# Mutating a minibinder against a DUF4314 protein

The target is a DUF4314 domain-containing protein from a Rhodocyclaceae bacterium.

Target sequence: MTDRAVDTRGHAVAVGDRIRILDITPDPDMDEDELEMVRFMIGSECEVDRIDEGGLVWVSMWWSCGDGTATSCAGLSSGQFERV

Starting binder sequence: SNFYLEQPGNGEAFEAFMLLIRLAEADPEEFREILEEYREIFSPEDFLRILEQFVRNFGLSRLSEENRKILREVIEELKAQ

The predicted pose of the binder on its target:
């Protein structure tokens, strides 16, 4: 029926909703910069960008300055975020 | 992979990334010093946008009361320009 995800408490979320990141699963090959960004992102609030076919909730943070943009993206399972 | 980081090759986007990380863990003296340091790197318009992004994503509730006051002071100064 709905392809909506649920947060760690069972609350429904959809694209555009605000969530707080509770955890991000690190990849084994992350470098120190990536790990530092993961540490920053945990606890941060983001908007849901999309929900993929596997049910992951994708969020991103980005910074634009001058002619450049840096973007970090995370796919979160139900236990890894809470709706705010 | 459930995480990825895309960084451009230019230095300003990387410096914005470093600013966010450093502000997140700074005590009040460090917080002000970091803000003064990075104010020299970015245009006022870019600096304001980066700080507003920090508020939106990191959140004021995660900052100490003193760091919140410092951040709001700097943001208001930038808006007044």
């Amino acid at each position: 029926m709905t392809d909506r995800a649920v947060d760690t408490r069972g609350h429904a979320v959809a694209v555009g909703d605000r969530i707080r990141i509770l955890d991000i699963t690190p990849d084994p090959d992350m470098d120190e910069d990536e790990l530092e960004m993961v540490r920053f992102m945990i606890g941060s609030e983001c908007e849901v960008d999309r929900i993929d076919e596997g049910g992951l909730v994708w969020v991103s943070m980005w910074w634009s300055c001058g002619d450049g943009t840096a973007t970090s993206c995370a796919g979160l399972s139900s236990g890894q975020f809470e709706r705010v | 992979s459930n995480f990825y980081l895309e960084q451009p090759g230019n230095g300003e986007a990387f410096e914005a990334f470093m600013l966010l990380i450093r502000l997140a863990e700074a005590d009040p003296e460090e917080f002000r010093e970091i803000l003064e340091e990075y104010r020299e790197i970015f245009s006022p318009e870019d600096f304001l946008r980066i700080l507003e992004q920090f508020v939106r994503n990191f959140g004021l509730s995660r900052l100490s009361e003193e760091n919140r006051k410092i951040l709001r002071e700097v943001i208001e100064e930038l808006k007044a320009q």

Every structure and binding effect here is a computer prediction, not a measurement.

## Y to R at position 4, L to F at 5, N to F at 57

If these mutations are made in the starting binder, does binding suffer?

Result: No, predicted binding improves, and this mutant becomes the parent. On the binder's strand, F5 keeps the leucine's contacts with target E34 and S72 and adds D33, M37 and W63. Binder R4 loses the tyrosine's packing but retains its backbone hydrogen bond to target C73. In helix 3, binder F57 reaches target W62 as well as M61. Greater hydrophobic burial may explain the gain, though no mutation is tested alone.

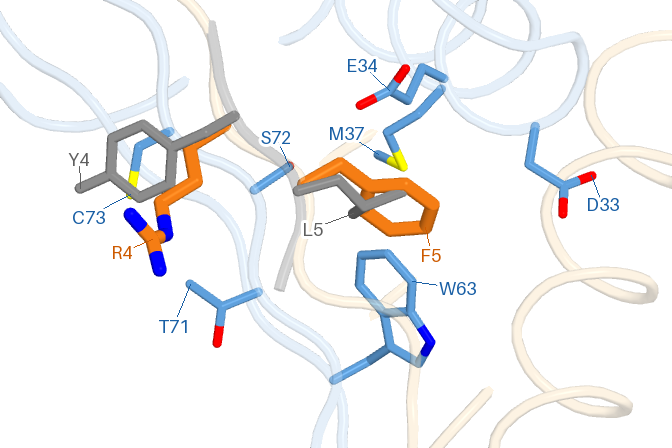
L to F at position 5 and Y to R at position 4 (old side chains gray, new orange), with target E34, M37, W63 and C73 in blue. Here and below, any dashes link polar atoms that lie close in one sampled model; the text counts only contacts that most of the models share.

## F to Q at position 5, I to A at 21, D to F at 46

Is the effect of these mutations on affinity positive, negative, or null?

Result: Strongly negative in the prediction, with no reliable bound arrangement. In the parent, binder F5 lies against target M37 and W63, binder I21 against target E36 and F40, and binder D46 against target C65. Losing two hydrophobic side chains could be responsible, as could adding a bulky ring.

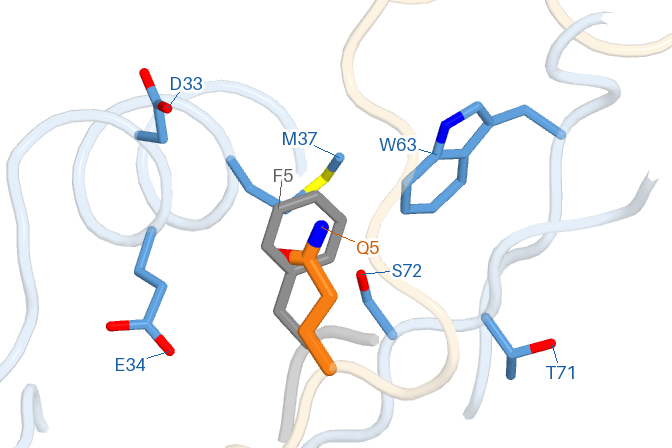
F to Q at position 5, with target E34, M37, W63 and S72.

## N to Y at position 2, Q to L at 53

Is this pair likely to strengthen binding?

Result: No, it is predicted to be about neutral, so the parent stays. Binder Y2 keeps the backbone bond to target G75 and adds packing on W58, while binder L53 touches target W63 as the glutamine does. The added aromatic contact brings no evident net benefit.

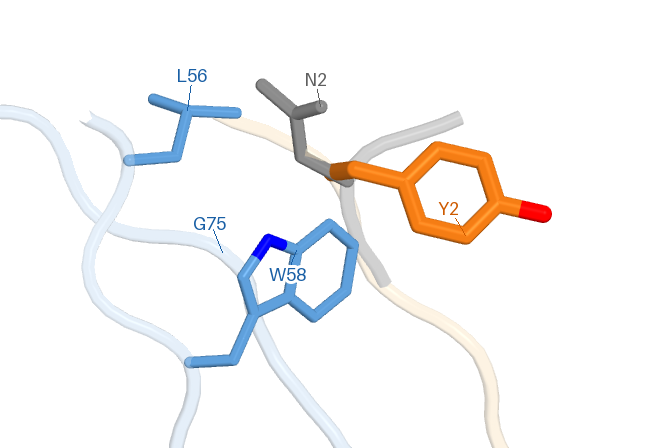
N to Y at position 2, with target L56, W58 and G75.

## Q to V at position 7

What's the verdict on valine in this strand position?

Result: Favourable: predicted binding improves, and V7 is carried forward. Binder Q7 only grazes target D31 and D33, whereas valine rests against target A70. Its branched, nonpolar side chain suits a β-strand, so it may both steady the binder's strand and supply a small hydrophobic contact.

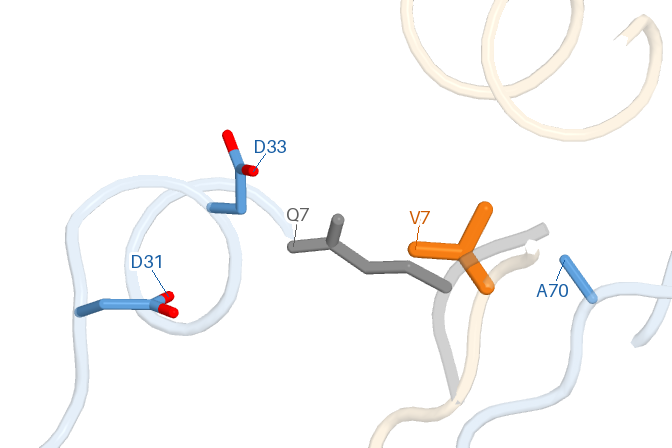
Q to V at position 7, with target D31, D33 and A70.

## F to T at position 17, L to F at 20

If helix 1 takes both mutations, does binding suffer?

Result: No, it is expected to hold roughly steady, and the parent is kept. Binder T17 gives up the ring's contacts with target D33 and M37 but hydrogen-bonds to W63. Binder F20 covers target F40 and W63, like the leucine. Bulk gained at one position may offset bulk lost at the other.

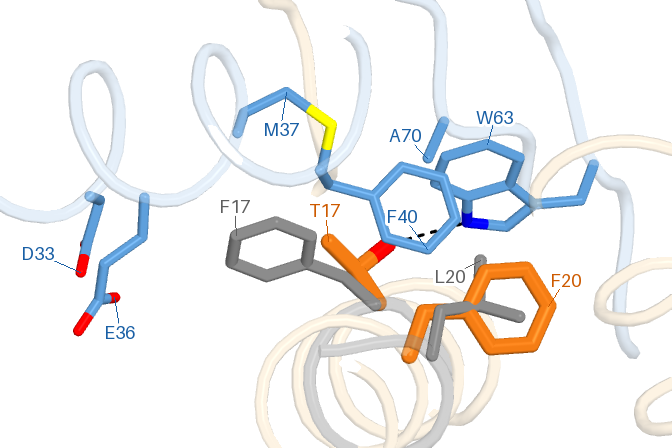
F to T at position 17 and L to F at position 20, with target D33, M37, F40 and W63.

## F to W at position 3, L to A at 20

Is this pair's effect on affinity positive, negative, or null?

Result: Positive, as computed, and both mutations join the parent. Binder W3 keeps the contacts with target M30, E34, M37 and V38 and extends to I24 and M41. Binder A20, though small, still reaches target F40 and W63. The larger indole plausibly fills its largely hydrophobic patch better, but the two contributions cannot be separated.

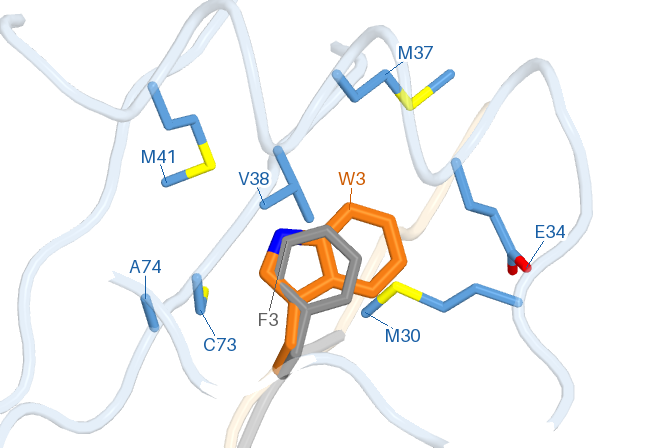
F to W at position 3, with target M30, E34, M37, V38 and M41.

## R to I at position 62

Is isoleucine in this binder loop likely to strengthen binding?

Result: No, it greatly weakens predicted binding. Binder R62 packs against target G43 and hydrogen-bonds to its backbone and to S44, whereas I62 makes no lasting contact. Isoleucine is shorter and its side chain cannot donate hydrogen bonds, which suggests that this site needs arginine's reach and polarity.

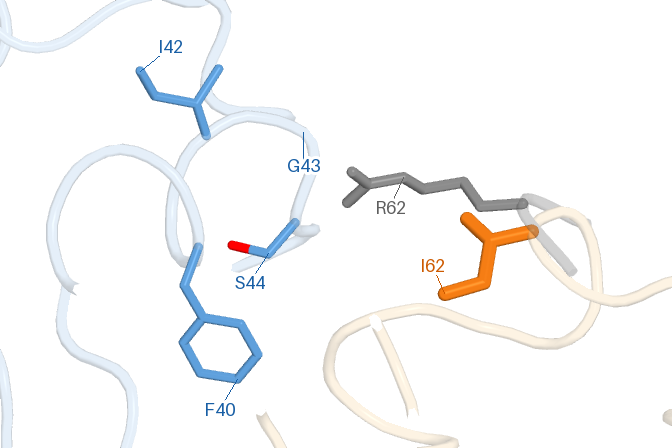
R to I at position 62, with target F40, I42, G43 and S44.

## S to Y at position 1, A to M at 20

What's the verdict on these two larger side chains?

Result: Unfavourable, with much weaker predicted binding. Binder Y1 loses the serine's hydrogen bond to target D27 and hardly engages the surface. Binder M20 still contacts target F40 and W63, while binder F5 shifts away from target A70 and T71. Crowding is possible, but earlier designs accommodate L and F at position 20, so size alone is a doubtful explanation.

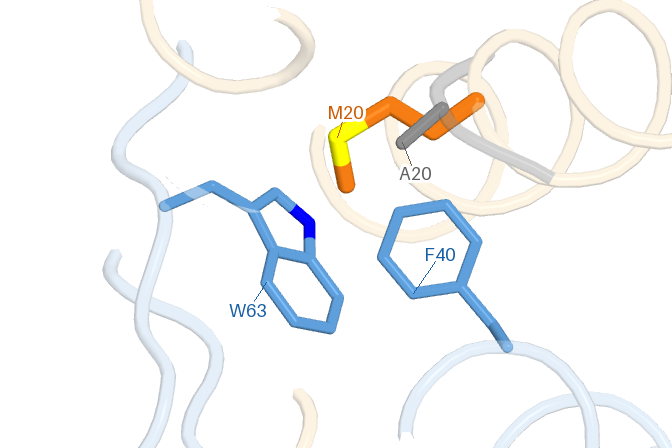
A to M at position 20, with target F40 and W63.

## W to Y at position 3, D to L at 46, R to H at 62

If all three mutations are made, does binding suffer?

Result: Yes, predicted binding suffers badly, and the binder cannot be placed with confidence. The mutant shrinks the ring that lies against target M30, M37 and V38. It also replaces binder D46 and R62, which hydrogen-bond to the target backbone at G66 and G43, respectively. Any of these changes could contribute.

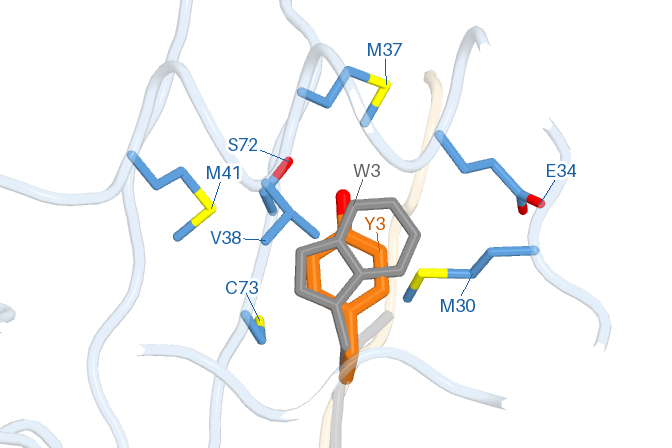
W to Y at position 3, with target M30, M37, V38 and M41.

## E to T at position 6, F to N at 14

Is the effect on affinity positive, negative, or null?

Result: Negative, according to the prediction. Binder T6 preserves the backbone bond to target T71. In helix 1, binder F14 packs against target M37, which the smaller, polar N14 only brushes. That lost hydrophobic contact is the likelier cause, although the mutations are only tested together.

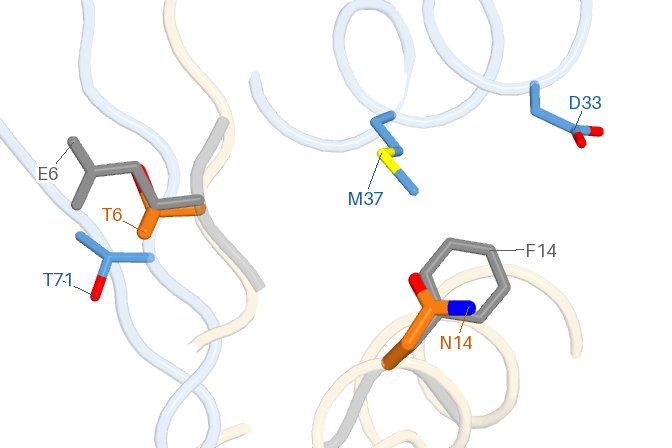
E to T at position 6 and F to N at position 14, with target D33, M37 and T71.

## E to R at position 6

Is this charge reversal likely to strengthen binding?

Result: No, modelled binding is about the same, and the binder keeps E6. Either residue meets target T71 through a backbone-to-backbone hydrogen bond, which probably explains why the side chain's charge matters little.

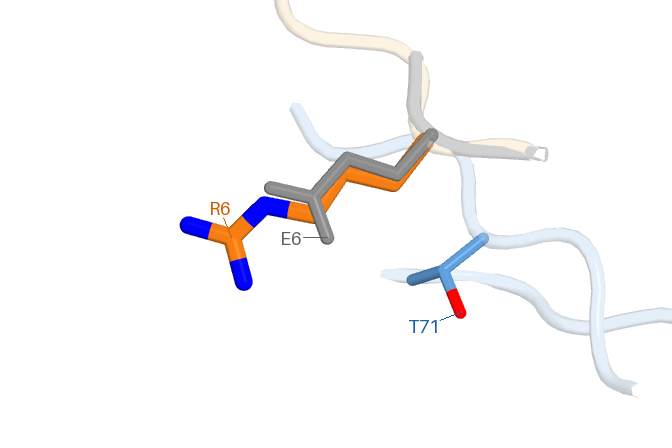
E to R at position 6, with target T71.

## D to G at position 46, R to H at 62

What's the verdict on this double mutant?

Result: Unfavourable: predicted binding falls sharply, and no trustworthy complex emerges. In the parent, binder D46 engages target C65 and G66, and binder R62 engages target G43 and S44. Glycine may loosen helix 3, and histidine may be too short to replace arginine. Binder W3 is intact here, so changing these two positions is enough for a large loss.

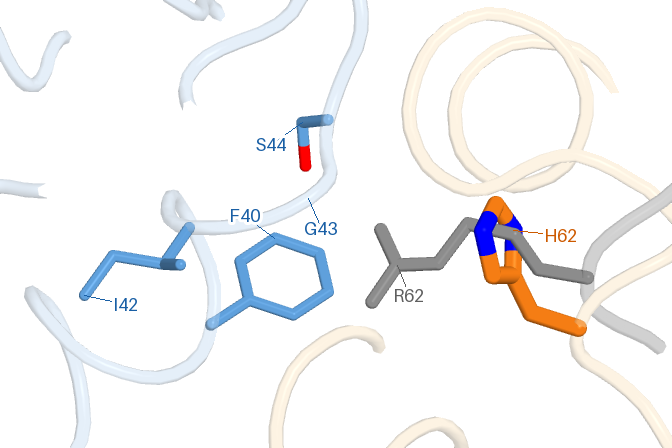
R to H at position 62, with target I42, G43 and S44.

## A to I at position 24

If isoleucine replaces this helix 1 alanine, does binding suffer?

Result: Yes, computed binding is far weaker, and the bound position becomes uncertain. Binder A24 sits directly against target F40. The fit probably leaves no room for a larger, branched side chain, even a hydrophobic one.

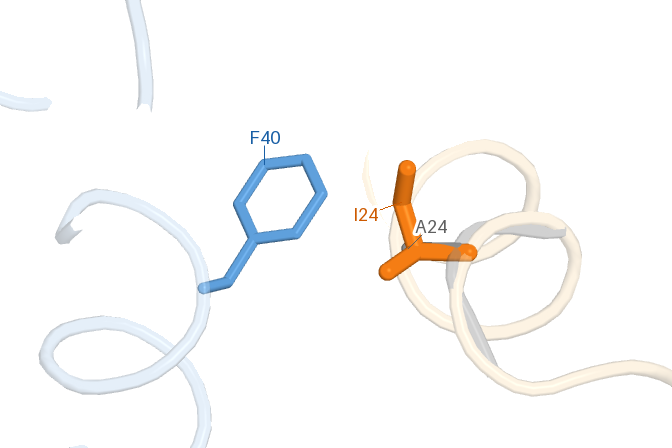
A to I at position 24, with target F40.

## P to D at position 8, F to Y at 58, I to M at 70

Is their combined effect on affinity positive, negative, or null?

Result: Positive in the prediction, and all three are carried forward. Binder P8 rests on target G68, T69 and A70, whereas D8 forms a backbone hydrogen bond with T69. Proline lacks a backbone NH, so replacing it may let the strand pairing extend. Binder Y58 keeps the contact with target F40, and binder M70 has no stable target contact. The credit belongs to the set.

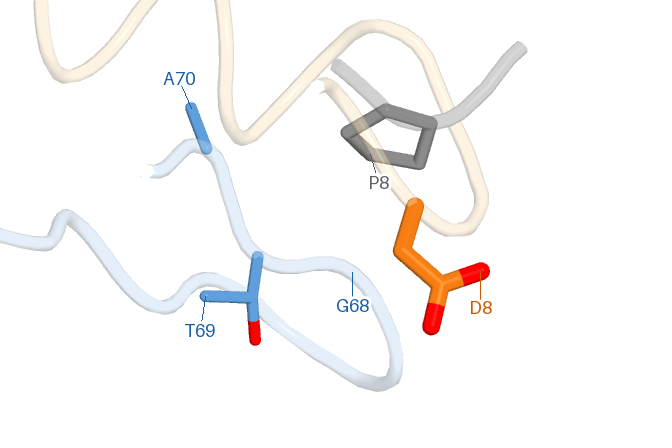
P to D at position 8, with target G68, T69 and A70.

## R to Y at position 4, R to F at 56

Are these aromatic replacements likely to strengthen binding?

Result: No, the predicted effect is about neutral, and neither is kept. Binder Y4 regains packing against target W58 and C73. Binder F56 removes a like-charge encounter with target R18 but sacrifices a salt bridge to E47, lying against both instead. These gains and losses may cancel.

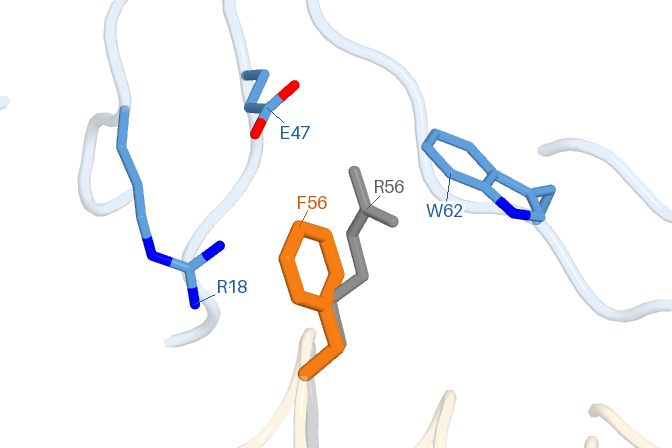
R to F at position 56, with target R18, E47 and W62.

## Q to N at position 53

What's the verdict on this shorter amide in helix 3?

Result: Neutral. Predicted binding is essentially unchanged, so the parent stays. Binder Q53 hydrogen-bonds to target S64, while the asparagine bonds to the backbone of target W62. Both touch target W63, and one polar partner seems to substitute for the other.

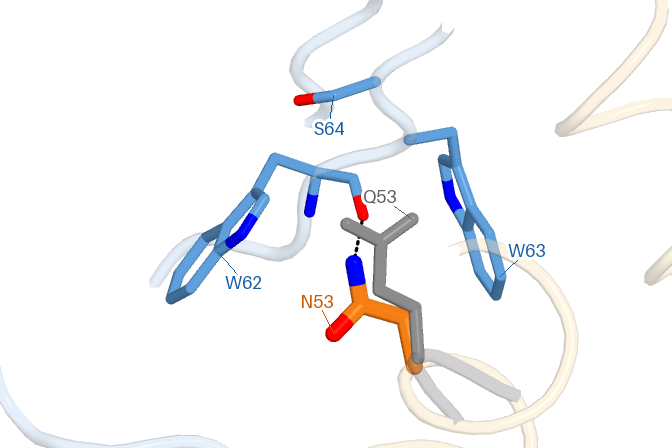
Q to N at position 53, with target W62, W63 and S64.

## E to K at position 12

If this helix 1 charge is reversed, does binding suffer?

Result: No, it is predicted to hold about steady, and the parent is retained. Binder E12 lies against target C65, which lysine only skims, so this contact appears to contribute little.

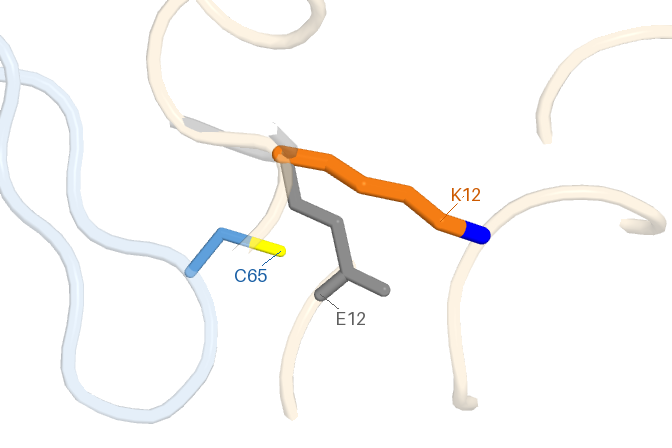
E to K at position 12, with target C65.

## The best design and what the target favours

The best design carries R4, F5, F57, V7, W3, A20, D8, Y58 and M70. It is predicted to bind far better than the starting binder, with a confidently modelled interface.

Final binder sequence: SNWRFEVDGNGEAFEAFMLAIRLAEADPEEFREILEEYREIFSPEDFLRILEQFVRFYGLSRLSEENRKMLREVIEELKAQ

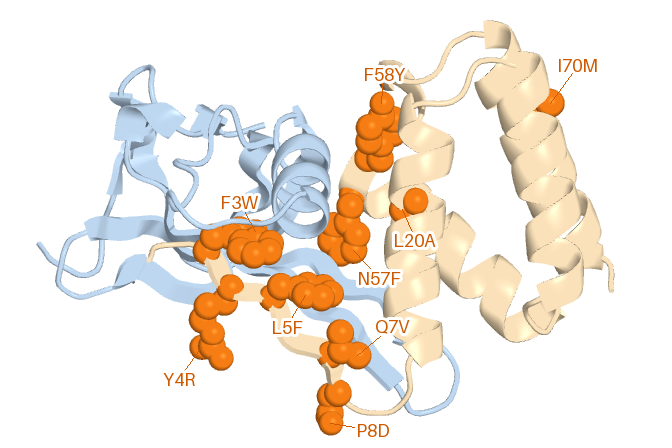
The whole final complex, with the target pale blue, the binder pale orange and side chains that differ from the start as orange spheres.

The predictions favour a binder strand whose backbone at positions 2, 4, 6 and 8 pairs with target G75, C73, T71 and T69, helped by valine at binder position 7 and possibly by avoiding proline at 8. They also favour aromatics at binder positions 3, 5 and 14 around target M37, and at binder position 57 against target M61 to W63, although this evidence comes from combined mutations.

Facing target F40, small alanine is preferred at binder position 24 and suffices at 20. The favoured polar anchors are binder R62, reaching target G43 and S44, and less certainly binder D46 and S1. Binder positions 6, 12 and 53 tolerate the replacements tried. The predictions argue against adding bulk at position 24, shortening R62, or trading the aromatics at 5 and 14 for polar residues.